# Side-chain changes in a minibinder against a bacterial cupin type-2 domain protein

The target was a bacterial cupin type-2 domain-containing protein: MNEVPVGKITGRETRDLINGKSVGSRSISLRITDVLPGALCSPGHVHTECEEVIFILSGQGEIKIGEETFPMKVGDAIHLPTGVPHLIRNTGKETMRMACSFSSNDISRDLKSEEGMNF

The starting design was an 84-residue minibinder: SSQIEKLMEKIEEKIEEEIKKNGDSNVSNVFIIRIHNDDDDEDGLSKQDVAFFALRLLMFFQKFSNKTKHRIAVFKFPLKSDKN

Here is the predicted structure of the unmutated complex.
Amino acid sequence: MNEVPVGKITGRETRDLINGKSVGSRSISLRITDVLPGALCSPGHVHTECEEVIFILSGQGEIKIGEETFPMKVGDAIHLPTGVPHLIRNTGKETMRMACSFSSNDISRDLKSEEGMNF
Amino acid sequence: SSQIEKLMEKIEEKIEEEIKKNGDSNVSNVFIIRIHNDDDDEDGLSKQDVAFFALRLLMFFQKFSNKTKHRIAVFKFPLKSDKN
Repeated sequence: MNEVPVGKITGRETRDLINGKSVGSRSISLRITDVLPGALCSPGHVHTECEEVIFILSGQGEIKIGEETFPMKVGDAIHLPTGVPHLIRNTGKETMRMACSFSSNDISRDLKSEEGMNF
Repeated sequence: SSQIEKLMEKIEEKIEEEIKKNGDSNVSNVFIIRIHNDDDDEDGLSKQDVAFFALRLLMFFQKFSNKTKHRIAVFKFPLKSDKN
């Protein structure tokens, strides 16, 4: 069984399956993000040097993109280019699981907090 | 799988169509692509298919230049085609 370290960030748990540290990726990352029931992935954030594609695997929630809010449902894919602030919350009673792909091998380097963002 | 590849092709064609339609504007590249399963009790995509799909979409989107402004385009695709 392959063990992937579990990260803990406000409201969620992360599993970095592919990045520079885990497998020597040069330009991509794949992370599984489990958003706890009712949790807000605070603070909002913006990608400074990479794009993200989020794919919803289970559960349900909402994403605020700029000033607009959209539902997140199983089977949704959301493309987030650089420079677009976003904030995610789990509106359900079950864990919302997301597959998050990034065009960077080091997600923490290319992420900036967007304080004050609310639903 | 052939079903997933056909779905990806349809999604890519729709995205390219939307980008071409707005070629002379400062159009955002935020896309929300809703793939729905008509069978509420069934898992839609396998774990392997999900990883493939997420990475394939990321690679596809890297082909396009970012703009200074954004707008949000929402598209819906059935996982399975309607019969009849």

The site lay mostly on the target's strands. The binder's first strand paired with target Gly75, Ala77 and His79 through backbone hydrogen bonds, and side chains from both binder strands covered target Ile65, Phe70 and Val84. The binder's second helix lay across target Val53, Phe55, Leu57 and Ser101 to Ser103. All structures and binding outcomes here were predicted, not measured.

## 1. I32A

Our calculations indicated that I32A disfavored complex formation. Binder Ile32, on the first strand, had rested against target Phe70 and Ile78, and the mutant could not be placed reliably. Alanine was probably too short to cover this hydrophobic pair.

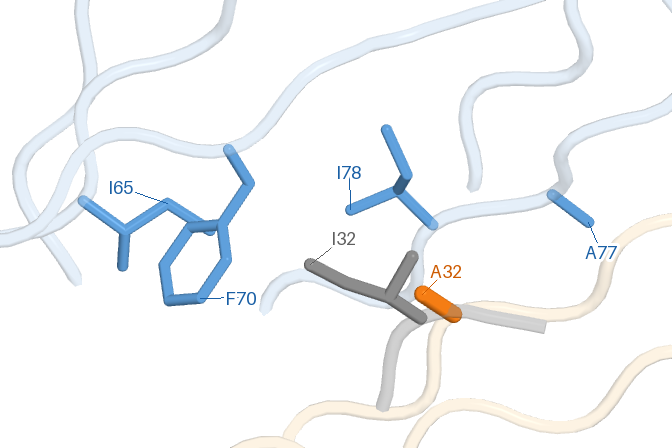
I32A near target Phe70 and Ile78, with the old side chain gray, the new one orange and target residues blue. Each close-up shows one of several predicted models, with close polar atoms joined by dashes; the text counts only contacts that most of the models share.

## 2. L55R

This mutant carried L55R, which was predicted to hurt binding. Binder Leu55, on the second helix, had only grazed target Ile18, Ile28, Ser29 and Ser101. Arginine gave no dependable complex, perhaps because its long, charged side chain suited the isoleucines poorly.

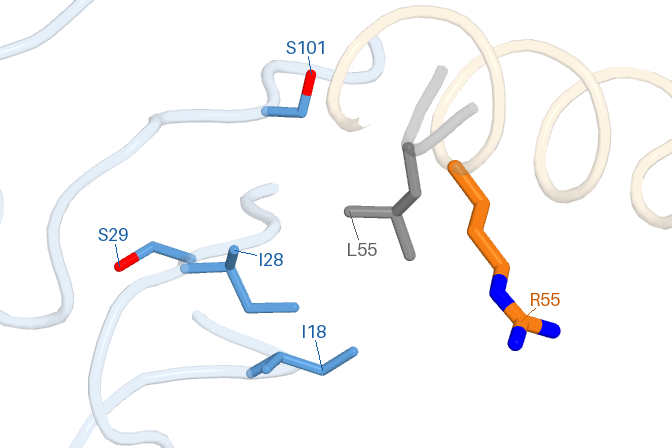
L55R, overlaid on the earlier pose, near target Ile18, Ile28, Ser29 and Ser101.

## 3. V30I

Once V30I was introduced, the predicted interaction strengthened. This first-strand position still touched target Ile65, Pro81 and Val84, although binder Val74 loosened against target Phe70. The extra carbon plausibly filled the nonpolar patch better while keeping the β-branching that suits strands. This mutant became the best design so far.

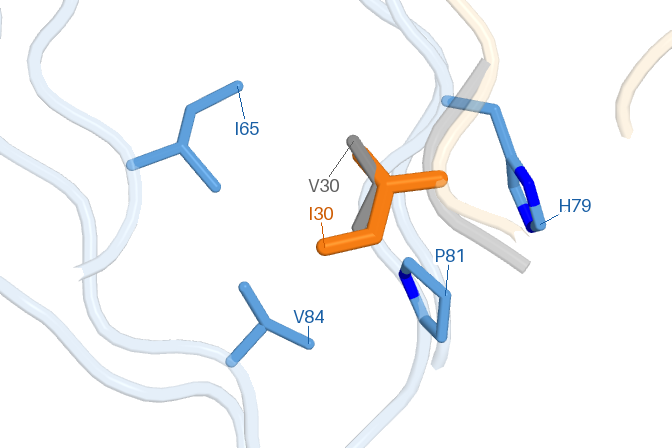
V30I beside target Ile65, Pro81 and Val84.

## 4. F53W

Calculations on the V30I background indicated that F53W strongly disfavored complex formation. Binder Phe53, on the second helix, had leaned on target Phe55. Tryptophan left the binding mode uncertain, suggesting that its larger ring system did not fit.

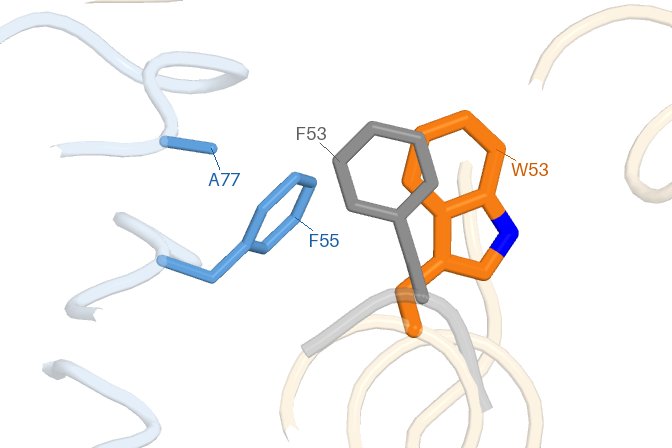
F53W beside target Phe55 and Ala77.

## 5. V74A

The next change was V74A, and it hurt modelled binding. Binder Val74, on the second strand, had just brushed target Phe70. Alanine made no lasting contact, and binder Phe61 also parted from target Val53. Valine may have helped by supporting the strand.

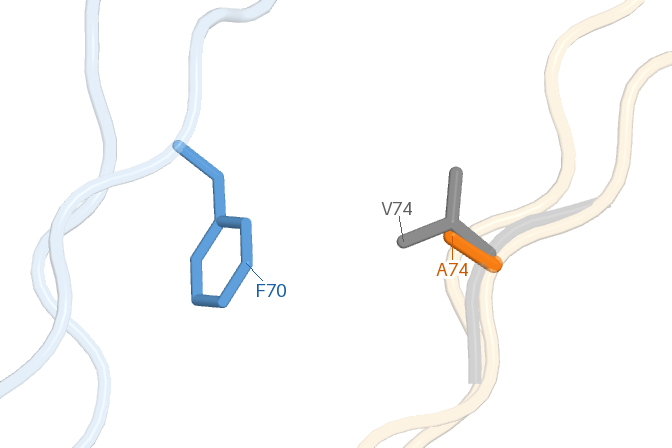
V74A near target Phe70.

## 6. I30Y and R34E

With I30Y and R34E introduced, the predicted interaction weakened sharply. Binder Ile30 had touched target Ile65, Pro81 and Val84, while binder Arg34 had formed a salt bridge with target Asp76 and a hydrogen bond to the backbone of target Pro71. No reliable complex emerged. Tyrosine may have crowded its patch and glutamate may have repelled Asp76, but the effects could not be separated.

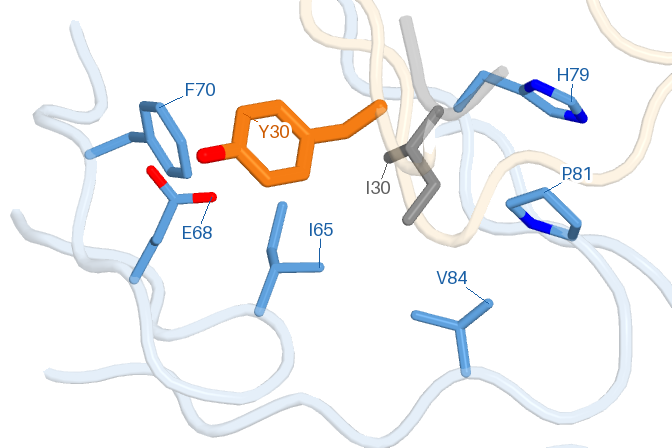
I30Y, overlaid on the earlier pose, near target Ile65, Pro81 and Val84.

## 7. L55Y and L58F

Our calculations indicated that L55Y with L58F strongly disfavored association. On the binder's second helix, Leu55 had been peripheral, whereas Leu58 had nestled among target Glu51 to Val53 and Ser101 to Ser103. The mutant had no convincing placement, possibly because one or both rings were too bulky.

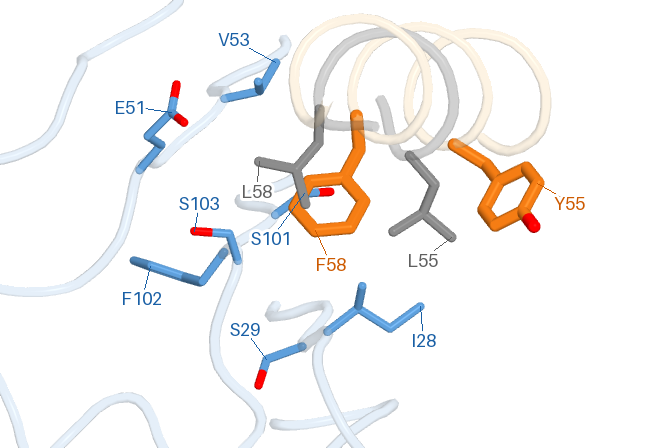
L55Y and L58F near target Ile28, Val53, Ser101 and Phe102.

## 8. F53S

The F53S change was predicted to hurt binding severely. Serine removed the ring that had met target Phe55, and the binder found no clear position. Since tryptophan also fared badly, this site appeared to prefer a hydrophobic group of about phenylalanine's size.

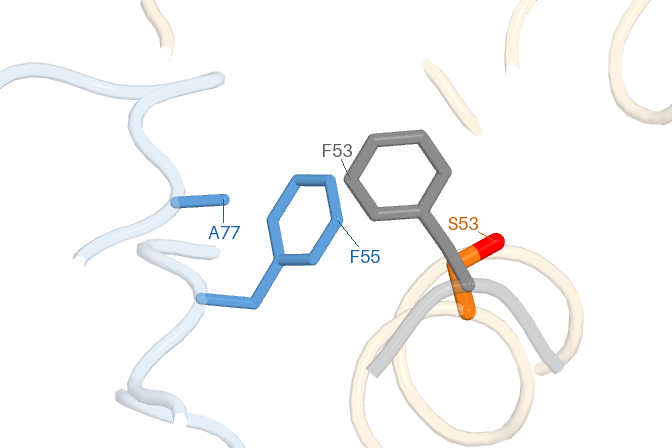
F53S beside target Phe55 and Ala77.

## 9. I72L

Once I72L was introduced, the computed interaction weakened. Binder Ile72, on the second strand, had spanned target Ile65, Glu68 and Phe70. Leucine reached only Phe70, although binder Arg34 gained contact with target Lys73. Because the two side chains are isomers, shape probably mattered more than hydrophobicity alone.

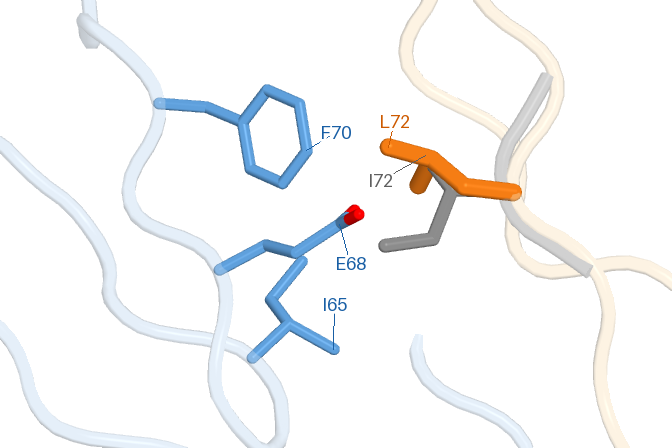
I72L beside target Ile65, Glu68 and Phe70.

## 10. A54V

Our calculations indicated that A54V favored complex formation. Binder Ala54, on the second helix, had offered only a backbone hydrogen bond to target Ser101. Valine kept it and pressed against target Phe55 and Ser101, while binder Phe53 reached target Ala77. The added methyl groups probably filled spare space. A54V joined V30I in the best design so far.

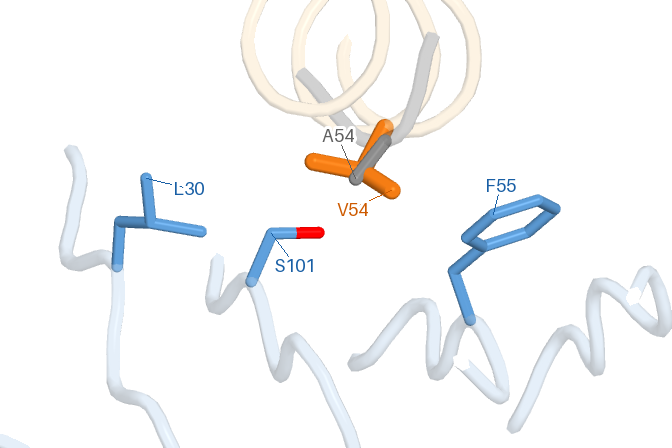
A54V near target Leu30, Phe55 and Ser101.

## 11. I33W

This mutant added I33W, which greatly hurt predicted binding. Binder Ile33 had paired with target Ala77 through the backbone, and tryptophan yielded no trustworthy complex. Its bulk may have disturbed the packing that held the first strand in place.

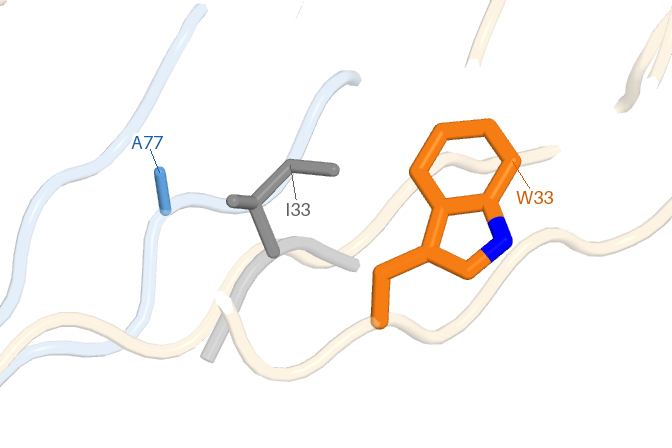
I33W, overlaid on the earlier pose, near target Ala77.

## 12. I33H

With I33H introduced, the modelled interaction weakened greatly. The binder again lacked a reliable placement. Histidine is smaller and more polar than tryptophan, so pairing with target Ala77 may have depended on the compact, β-branched, nonpolar character that both replacements lacked.

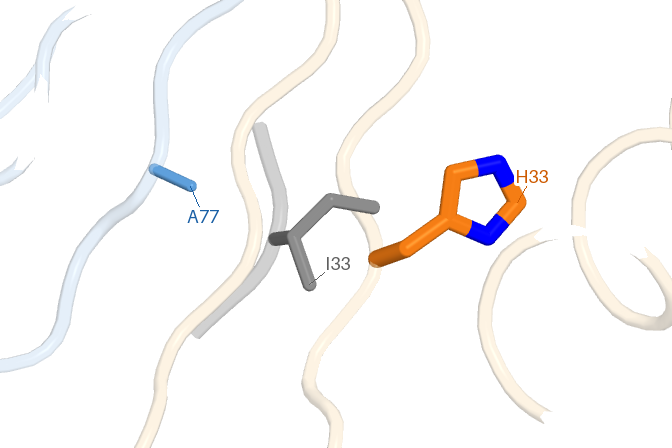
I33H, overlaid on the earlier pose, near target Ala77.

## 13. H70R

The calculations indicated that H70R disfavored association. Binder His70, on the second strand, had lain against target Pro81 and Val84. Arginine retained only Val84, and binder Asn66 lost a hydrogen bond to target Thr82. A compact ring probably suited this loop better than a flexible, charged chain.

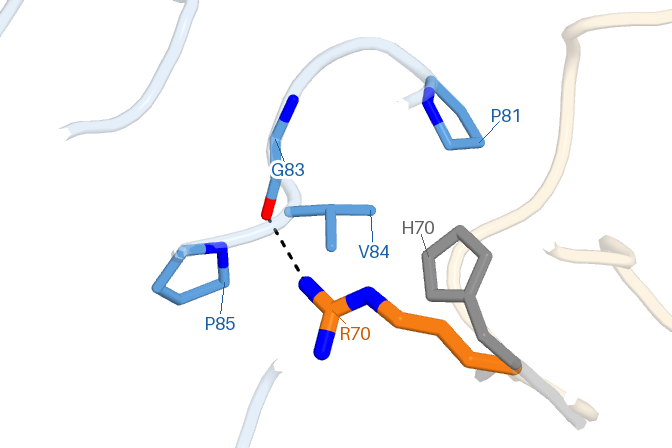
H70R beside target Pro81 and Val84.

## 14. F61T

Next came F61T, which was predicted to hurt binding badly. Binder Phe61, on the second helix, had rested on target His79. Threonine kept that contact and added a hydrogen bond to it. Other binder residues gained contacts with target His79 and Val53, while binder Asn66 lost a hydrogen bond to target Thr82. These shifts did not explain so large a decline, though lost aromatic surface might.

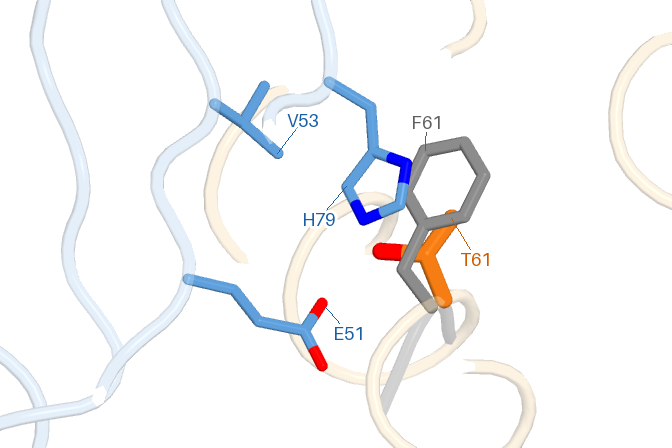
F61T near target Glu51, Val53 and His79.

## 15. K47L and M59L

Once K47L and M59L were introduced, the predicted interaction strengthened. Both lay on the second helix. Binder Lys47 had made no stable contact, but Leu47 met target Leu57, and binder position 59 stayed off the interface. Binder Val54 also reached target Val53, while binder Asn66 lost a hydrogen bond to target Thr82. Wider hydrophobic coverage was a plausible cause, although neither change was tested alone. Both were carried forward.

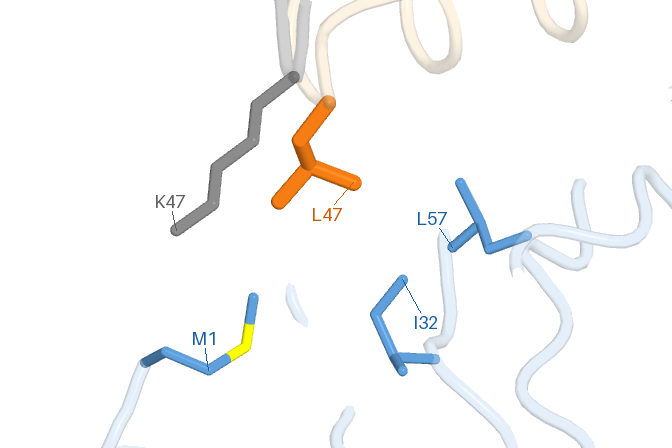
K47L near target Met1, Ile32 and Leu57.

## 16. L58H

Our calculations indicated that L58H strongly disfavored complex formation. Histidine hydrogen-bonded to target Ser101 and still touched Phe102 and Ser103, but gave up leucine's contacts with target Glu51, Glu52 and Val53. Binder Val54 also lost target Val53. The polar bond apparently could not replace close nonpolar packing.

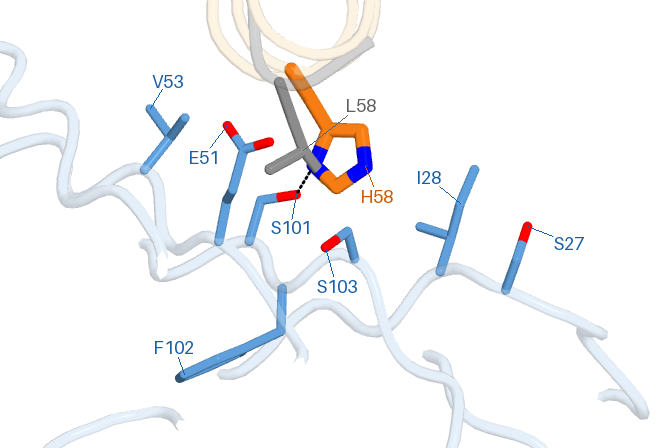
L58H among target Glu51, Val53, Ser101, Phe102 and Ser103.

## 17. Q62K

This mutant carried Q62K, which severely hurt computed binding. At this second-helix position, glutamine and lysine both touched target Ser103, so the contacts did not explain the result. Partly burying a charge may have been costly.

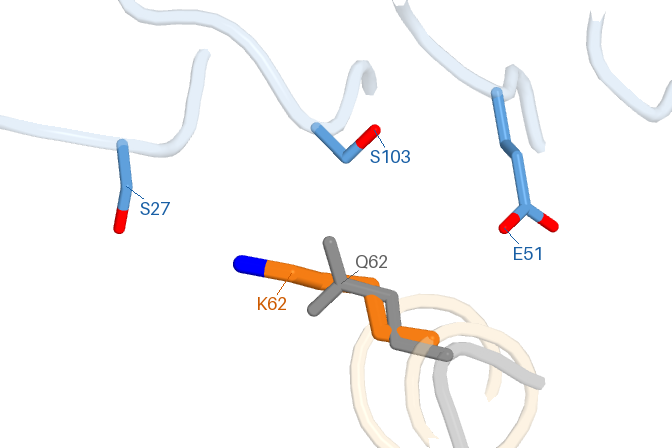
Q62K near target Ser27, Glu51 and Ser103.

## 18. I72T

With I72T introduced, the predicted interaction weakened sharply. Like leucine, threonine kept target Phe70 but lost Ile65 and Glu68. It preserved β-branching but was smaller and polar, suggesting that binder position 72 needed isoleucine's reach and hydrophobicity as well as its branching.

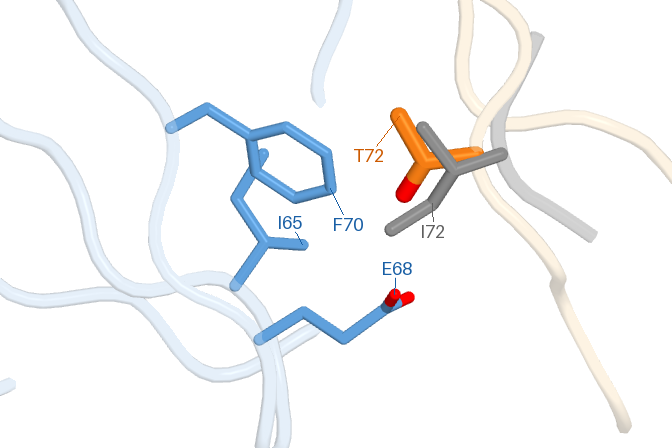
I72T beside target Ile65, Glu68 and Phe70.

## 19. L58V and F77A

The calculations indicated that L58V with F77A strongly disfavored association. Binder Val58 touched the same target residues as leucine had, and second-strand position 77 made no lasting contact before or after. The second helix gained contacts, but binder Ile72 lost target Ile65, and binder Asn66 lost its bond to the backbone of target Thr82. Looser filling by valine or a disturbed binder fold could have contributed, but neither change was isolated.

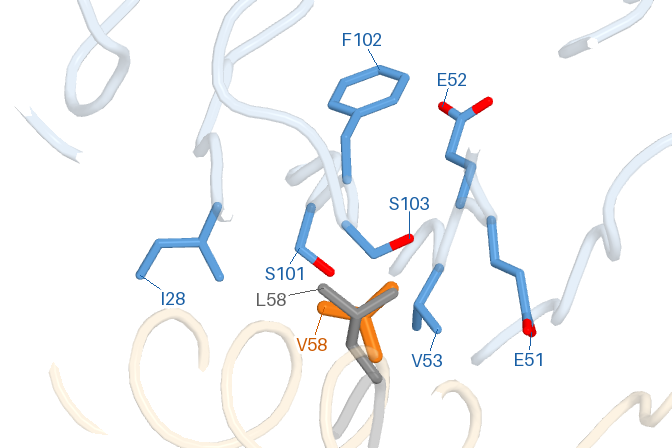
L58V among target Glu51, Val53, Ser101, Phe102 and Ser103.

## The best design and the target's preferences

The best design combined V30I, K47L, A54V and M59L, and was predicted to bind far better than the start: SSQIEKLMEKIEEKIEEEIKKNGDSNVSNIFIIRIHNDDDDEDGLSLQDVAFFVLRLLLFFQKFSNKTKHRIAVFKFPLKSDKN

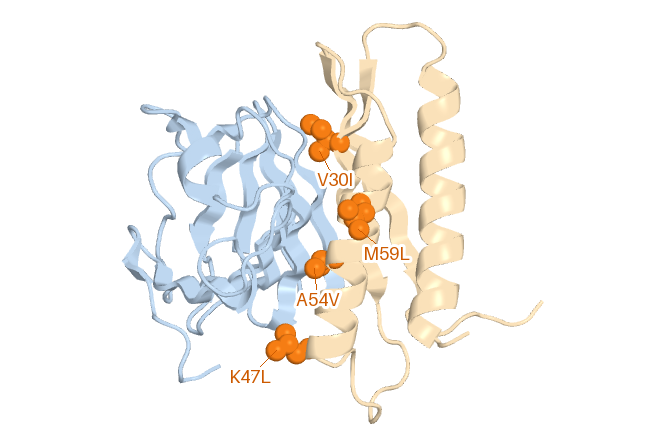
The final complex, with the target pale blue, the binder pale orange and the side chains that differ from the start as orange spheres.

The predictions favored a binder strand paired with target Gly75, Ala77 and His79, flanked by closely fitted nonpolar side chains. On the binder's strands, they favored isoleucine at 30, 32, 33 and 72, histidine at 70 and valine at 74, with Arg34 retained opposite target Asp76. On its helix, they favored Phe53, Val54, Leu55, Leu58, Phe61 and neutral Gln62, with leucines at 47 and 59 supported only as a pair.

Predicted gains came with modest additions of aliphatic surface facing hydrophobic target residues. The models argued against trimming those contacts, forcing in larger rings, or placing polar or charged groups at nonpolar positions, even where a new hydrogen bond formed.